# How a nanobody meets the strands and loops of a DUF1828 protein

A phenylalanine on a beta strand gives this site its character: together with a tyrosine, it forms an aromatic patch on an otherwise largely polar, acidic surface. The target is a DUF1828 domain-containing protein from Bacillota, and the binder is a 114-residue nanobody. Every structure and outcome here reflects a computational prediction, with nothing measured at the bench.

Target sequence: MMELFAKRMTWELDNDKGLSCLFFEWEDGYFTLSRKTGADALRLEMNDPANGQLIDPDCFEYALDNTRFRLNIVRNNRKVLRYLEEHHINTELYGEIVLHYTPLSKPQLETLSAVVLRLFFGELLF

Starting nanobody: QVQLVESGGGLVQAEGSLRLSCLVSGDNFELYVLGWYRQAPGKQREFVARILSTGITKYADSVRGRFTISKDNSKKTLYLQMGSLQPEDTAVYYCRLVYTRYYWGQGTQVTVSS

In silico complex, binder last:
């Protein structure tokens, strides 16, 4: 489990590069969670583009509130376990991540929630 | 739209020095995580140095003590000061930007002759 404490955090929904992204910087590194518009996978990157991996969002469960965002791999599912092995997923980096941040205002949490929904579910309802 | 333009590469003798620059054409320069990477012929691209928005730096073991990463927020420029250059440092050097967007520069060639 990696617990990270924000020096800075920002996010964008559907930016001009066709990405929705959470950017997180702590004292000694950075973490990004992103998804291209129309893509079926999340891209996670910890500290180095060489750590970048595309991972099916169905491999994860998450929880979000105004002080933290938790992301963890679902390990009690045979499809997930097979996916992790077949795709050589770095579970030491991406198995469980908890992002801690100063309390968000209600509007900040609302916009972050929209980004997180886009990241894990892709297309919004029309 | 952000663009990254590297410069300062060239041919230099062993034990020589070069300074690479990366001009960033975008807003929010001071908030970016910026870095230098390199790729030698026949090898994978490798990490050289990174600077966080706070100014905290990290170096690959192979360059620590010889290379210095820095930035100038007013000039929107990232630098790599390379000293005590060896033939093994020969590569194309790339700058990279990380924020809510990702960018690579086009690269600048550094060639160190023995």

Numbering is sequential along each chain, rather than by an antibody scheme. At the start, binder Val33 and Val98 cover target Phe23 and Tyr30. CDR2 meets the target's acidic turn at Glu27 and Asp28, while CDR3 reaches across the strands to the loop at Asn15.

## CDR1, CDR2 and the acidic turn

Trial 1 checks T54S and I56G in silico, and the pair looks like a wash. Binder position 54 only grazes target Glu25 with either side chain. Gly56 gives up the contact with target Glu27, and binder Arg50 leaves target Tyr30, so these contacts seem dispensable. The starting design stays.

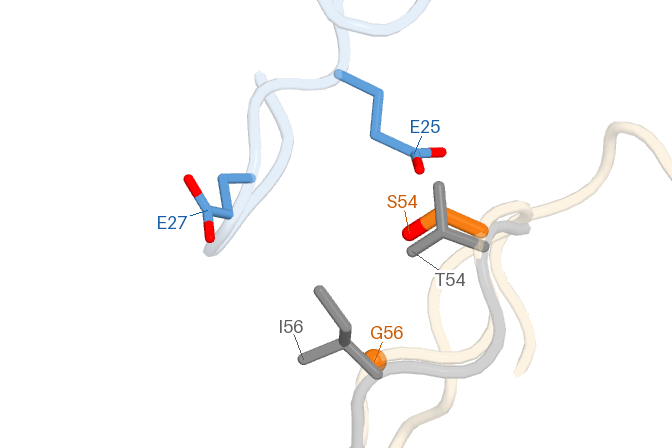
T54S and I56G near target Glu25 and Glu27, with old side chains gray, new ones orange and target residues blue. The close-ups each come from a single predicted structure, whose polar contacts are dashed; only those that persist from model to model count as bonds in the text.

For trial 2, L31G and S53A, the predicted binding outlook is strongly negative. Binder Leu31 originally rests against target Arg8, and Ser53 hydrogen-bonds to target Glu25. With both trimmed, the nanobody docks differently, near target Leu117 and Glu123. Either lost contact could be helping to position it.

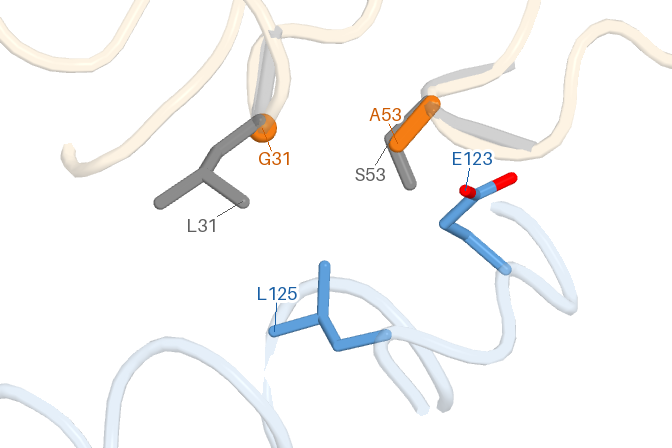
S53A and L31G with target Glu123 and Leu125, the old binder overlaid on the new pose.

With L52H and I56R in trial 3, the binder is predicted to grip far worse. These CDR2 positions leave the acidic turn: His52 brushes target Phe121 and Arg56 lies against target Leu124. An arginine near acidic residues sounds attractive, but no salt bridge appears at position 56.

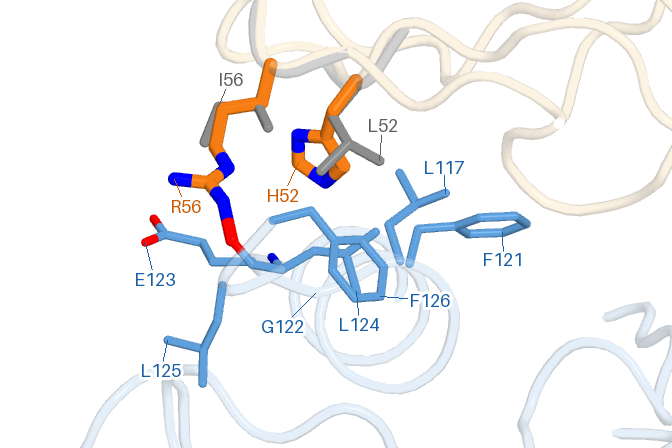
L52H and I56R with target Phe121 through Phe126, the old binder overlaid on the new pose.

Trial 4 checks V33I and L52F in silico, and they look like a large downgrade. Both larger side chains keep their partners and add target Glu25. However, binder Arg50 abandons target Tyr30 and the Asp28 backbone for a salt bridge with Asp48, which binder Tyr37 also engages. Crowding at the turn may outweigh the added contacts.

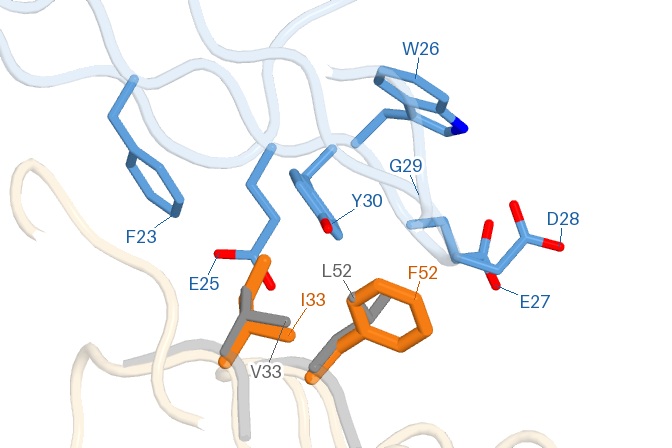
L52F and V33I beside target Phe23 and Glu25 through Tyr30.

For trial 5, L52Y and Y103D, the computed binding outlook is strongly negative. Beforehand, binder Leu52 touches target Asp28 and Gly29, and Tyr103 in CDR3 touches target Lys17. The variant cannot be placed reliably, so its contacts offer no explanation.

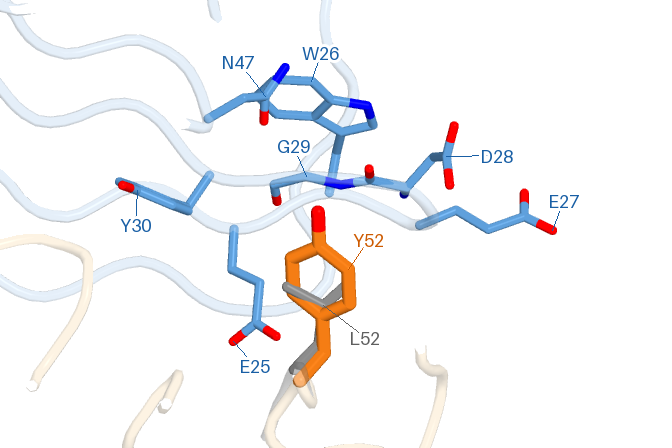
L52Y overlaid on the earlier pose, near target Glu25 through Tyr30 and Asn47.

## CDR3 across the strands

With R96L and Y99F in trial 6, the modelled grip is far worse, and no dependable pose emerges. Binder Arg96 normally forms a salt bridge with target Glu45, which leucine cannot do. Phe99 retains the ring that Tyr99 lays against target Thr10 and Phe23, making the lost charge my first suspect.

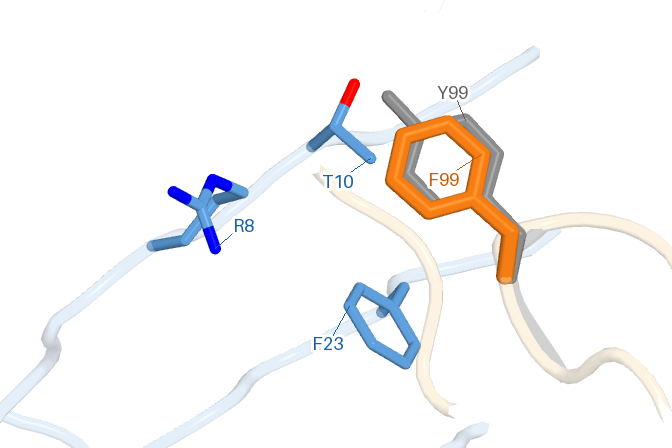
Y99F beside target Arg8, Thr10 and Phe23.

Trial 7 checks I56K and Y102M in silico, and the result looks like a large downgrade. Binder Ile56 originally contacts target Glu27, while Tyr102 sits against target Leu19 and Thr32 and hydrogen-bonds to Thr32 and Ser34. Flexible methionine may replace that ring poorly, but the variant's placement is too uncertain to tell.

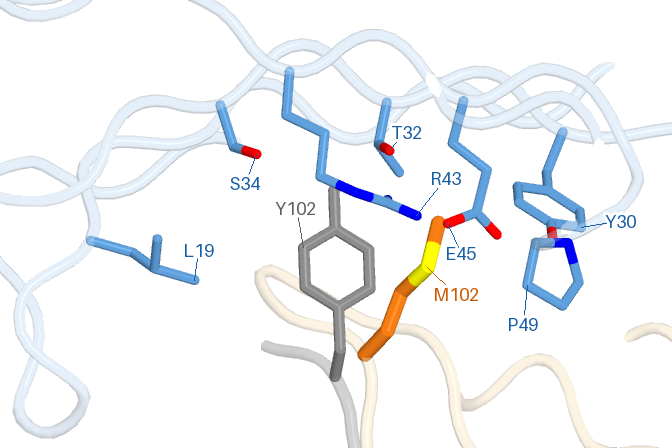
Y102M overlaid on the earlier pose, near target Leu19, Thr32 and Ser34.

For trial 8, L31Y and Y102S, the predicted binding outlook is strongly negative. Binder Tyr31 keeps the contact with target Arg8, whereas Ser102 has no lasting partner. Serine has a hydroxyl, but it is probably too short to reach the surface that tyrosine covers.

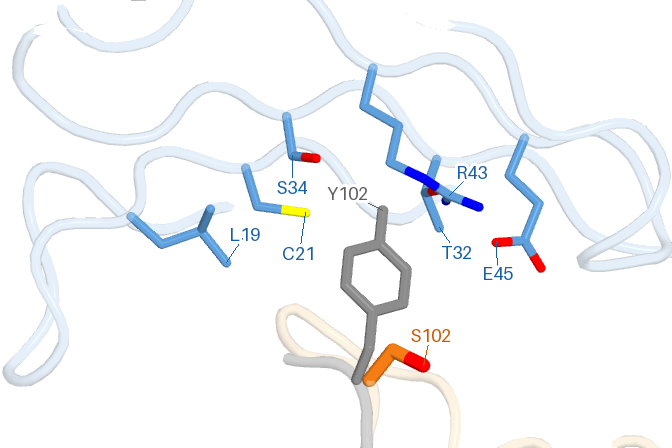
Y102S near target Leu19, Cys21, Thr32 and Ser34.

With R96Y and V98P in trial 9, the binder is expected to grip far worse, and its position is unresolved. Tyrosine cannot supply the charge that pairs with target Glu45. Proline may also distort the binder's backbone where Val98 covers the aromatic patch.

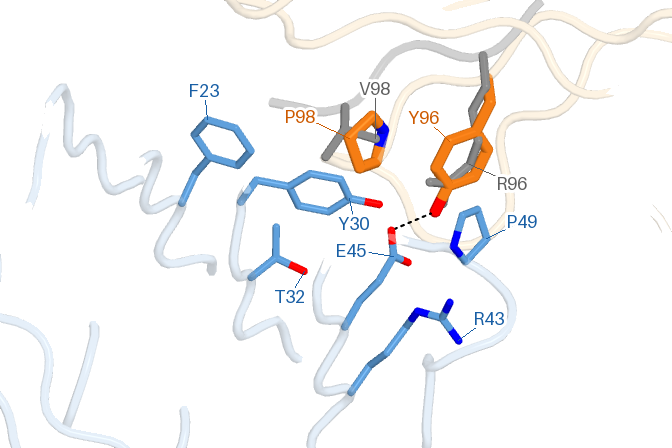
R96Y and V98P near target Phe23, Tyr30, Glu45 and Pro49.

Trial 10 checks R96G and T100A in silico, and they look like a large downgrade, with no trustworthy docking. Besides removing the arginine, the pair removes the hydroxyl of binder Thr100, a residue that hydrogen-bonds to target Glu12. Either loss could matter.

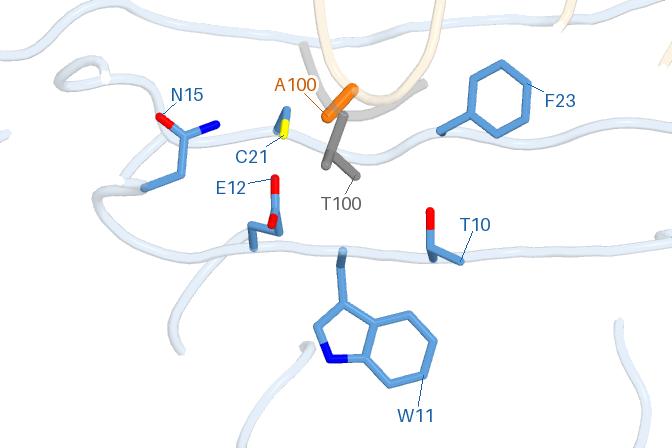
T100A among target Thr10, Trp11, Glu12 and Asn15.

For trial 11, R96E and V98G, the computed binding outlook is strongly negative. Binder Arg96 sits close to target Arg43, so reversing its charge might seem helpful. But glutamate could repel target Glu45, and glycine leaves no side chain for the aromatic patch. Without a settled pose, both explanations are inferences.

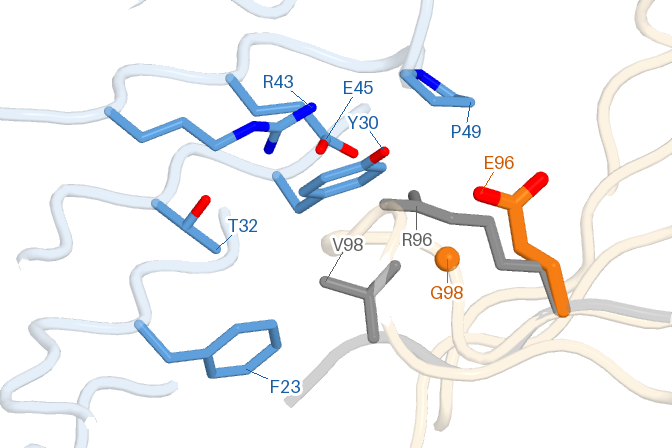
V98G and R96E overlaid on the earlier pose, near target Phe23, Tyr30, Arg43 and Glu45.

## The CDR2 edge

With R50Y and S53A in trial 12, the predicted grip is worse. Binder Tyr50 preserves the hydrogen bond to the target's Asp28 backbone and the contact with Tyr30, and adds Asn47. Ala53 loses the hydrogen bonding to target Glu25, and binder Leu31 slips off target Arg8. Those losses seem the likelier cause. The starting sequence remains the best design so far.

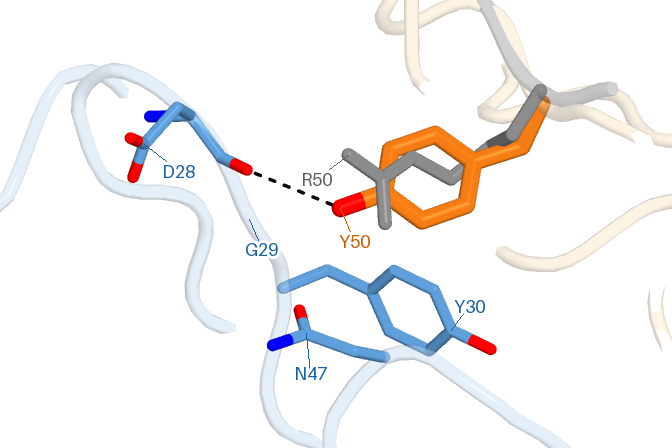
R50Y beside target Asp28, Gly29, Tyr30 and Asn47.

## CDR3 beside target Lys17 and Leu19

Trial 13 checks R101N and Y102F in silico, and the pair looks like an upgrade. Binder Asn101 still touches target Lys17 but gives up arginine's salt bridges to Glu12 and Asp16. Phe102 stays against target Leu19 and Thr32 without tyrosine's hydrogen bonds, and binder Thr100 loses some packing.

These losses do not explain the gain. One possibility is that the old polar groups cost more to strip of water than their interactions repay. Both substitutions carry forward in the best design so far.

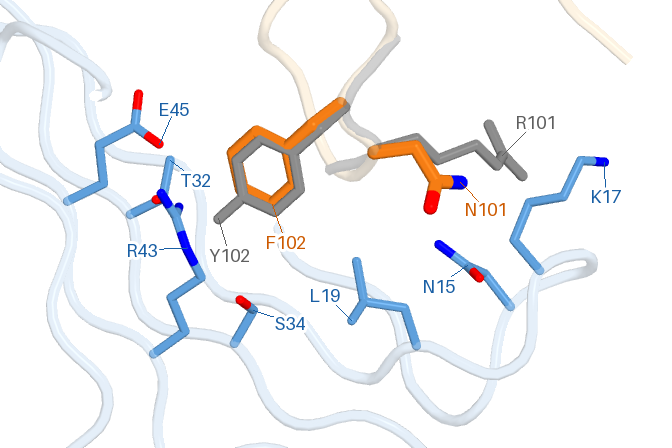
Y102F and R101N near target Asn15, Lys17, Leu19, Thr32 and Ser34.

For trial 14, L31M and F102P, the predicted binding outlook is strongly negative. Binder Met31 still meets target Arg8, but Pro102 only skims target Leu19 and leaves Thr32. Binder Thr100 also loses its backbone hydrogen bond to target Asn15, suggesting that proline disturbs the loop as well as removing the aromatic ring. Neither substitution is kept.

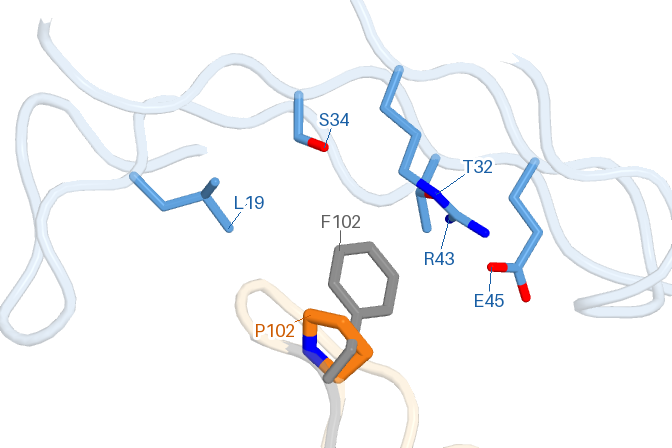
F102P near target Leu19, Thr32 and Ser34.

## Between the aromatic patch and the turn

With V33F and L52S in trial 15, the binder is predicted to grip better. Phe33 in CDR1 keeps target Phe23 and Tyr30 and extends to Glu25, Asp28 and Gly29, while the small Ser52 only brushes target Glu25 and Glu27. Binder Arg50 trades target Tyr30 for Asn47 but keeps its hydrogen bond to Asp28.

The new ring appears to take over the surface that binder Leu52 vacates, so the substitutions may work as a pair. Both join the best design so far.

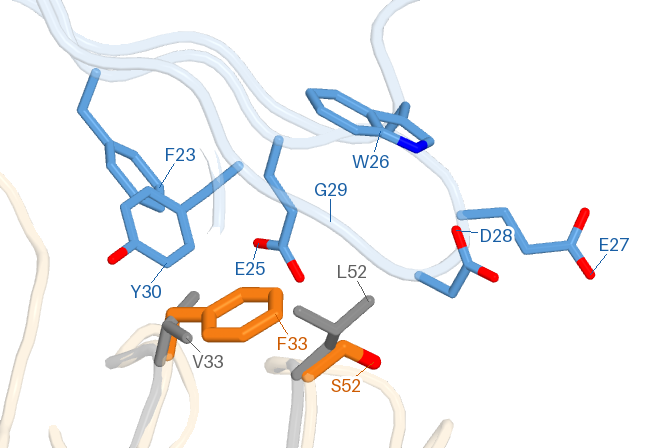
V33F and L52S beside target Phe23 and Glu25 through Tyr30.

## The edge from target Arg8 to Asp16

Trial 16 checks L31K and N101E in silico, and they look like a downgrade. Binder Lys31 still contacts target Arg8, and Glu101 still contacts target Lys17. However, the hydrogen bond that Asn101 now makes to target Asn15 disappears, as does one between binder Arg96 and target Tyr30. Both new charges may suit their surroundings poorly, and neither is kept.

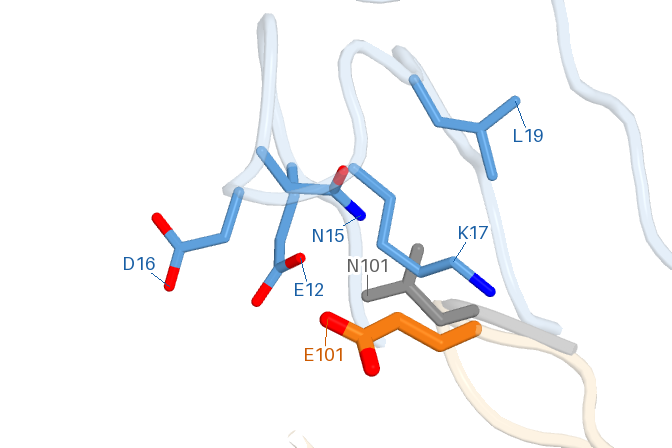
N101E near target Glu12, Asn15, Asp16 and Lys17.

For trial 17, Y99D and N101E, the computed binding outlook is strongly negative. Binder Asp99 gains a salt bridge with target Arg8 but sacrifices the ring's contacts with Thr10 and Phe23. Glu101 loses the hydrogen bond to target Asn15 and approaches the similarly charged target Glu12. The steeper drop than in trial 16 points toward the lost ring, although Y99D is never tested alone.

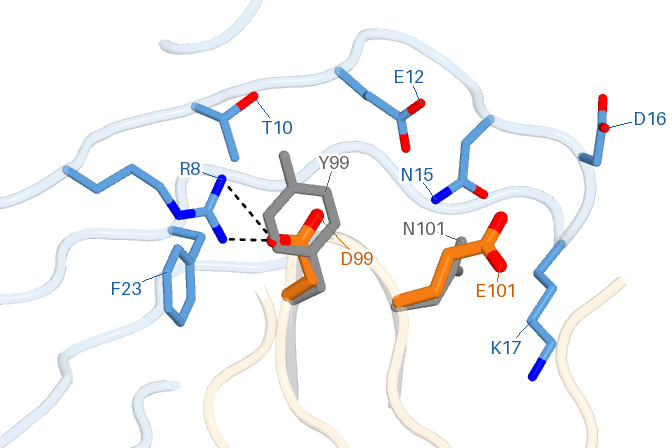
N101E and Y99D near target Arg8, Thr10, Glu12 and Phe23.

## The whole interface

The best design overall comes from trial 15. It carries V33F, L52S, R101N and Y102F, has a confidently modelled interface, and is predicted to be far better than the start.

Final nanobody: QVQLVESGGGLVQAEGSLRLSCLVSGDNFELYFLGWYRQAPGKQREFVARISSTGITKYADSVRGRFTISKDNSKKTLYLQMGSLQPEDTAVYYCRLVYTNFYWGQGTQVTVSS

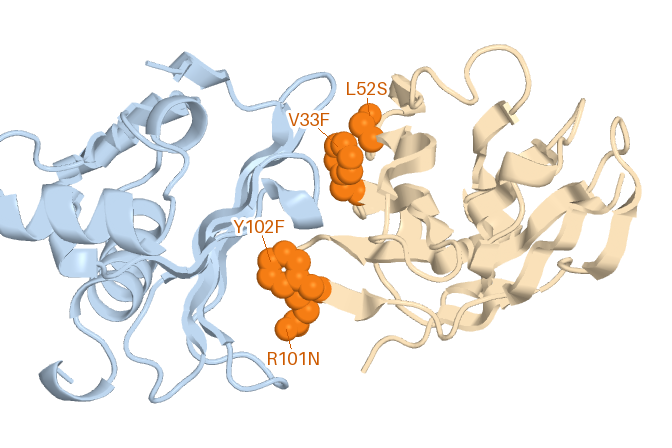
The final complex, with the target pale blue, the binder pale orange and side chains that differ from the start as orange spheres.

Because every trial pairs substitutions, advice on single positions is inferred. The predictions favor aromatic coverage of the strands: binder Phe33 and Tyr99, alongside Val98, around target Phe23, and binder Phe102 against target Leu19 and Thr32. They also favor keeping binder Arg96 for target Glu45, Ser53 for target Glu25 and Thr100 for target Glu12, with a small residue at binder position 52 alongside Phe33 and a neutral asparagine at 101.

In the binder, the predictions argue against rings at 52, nonaromatic residues at 99 or 102, glycine or proline at 98, glutamate at 101, and replacing Arg96.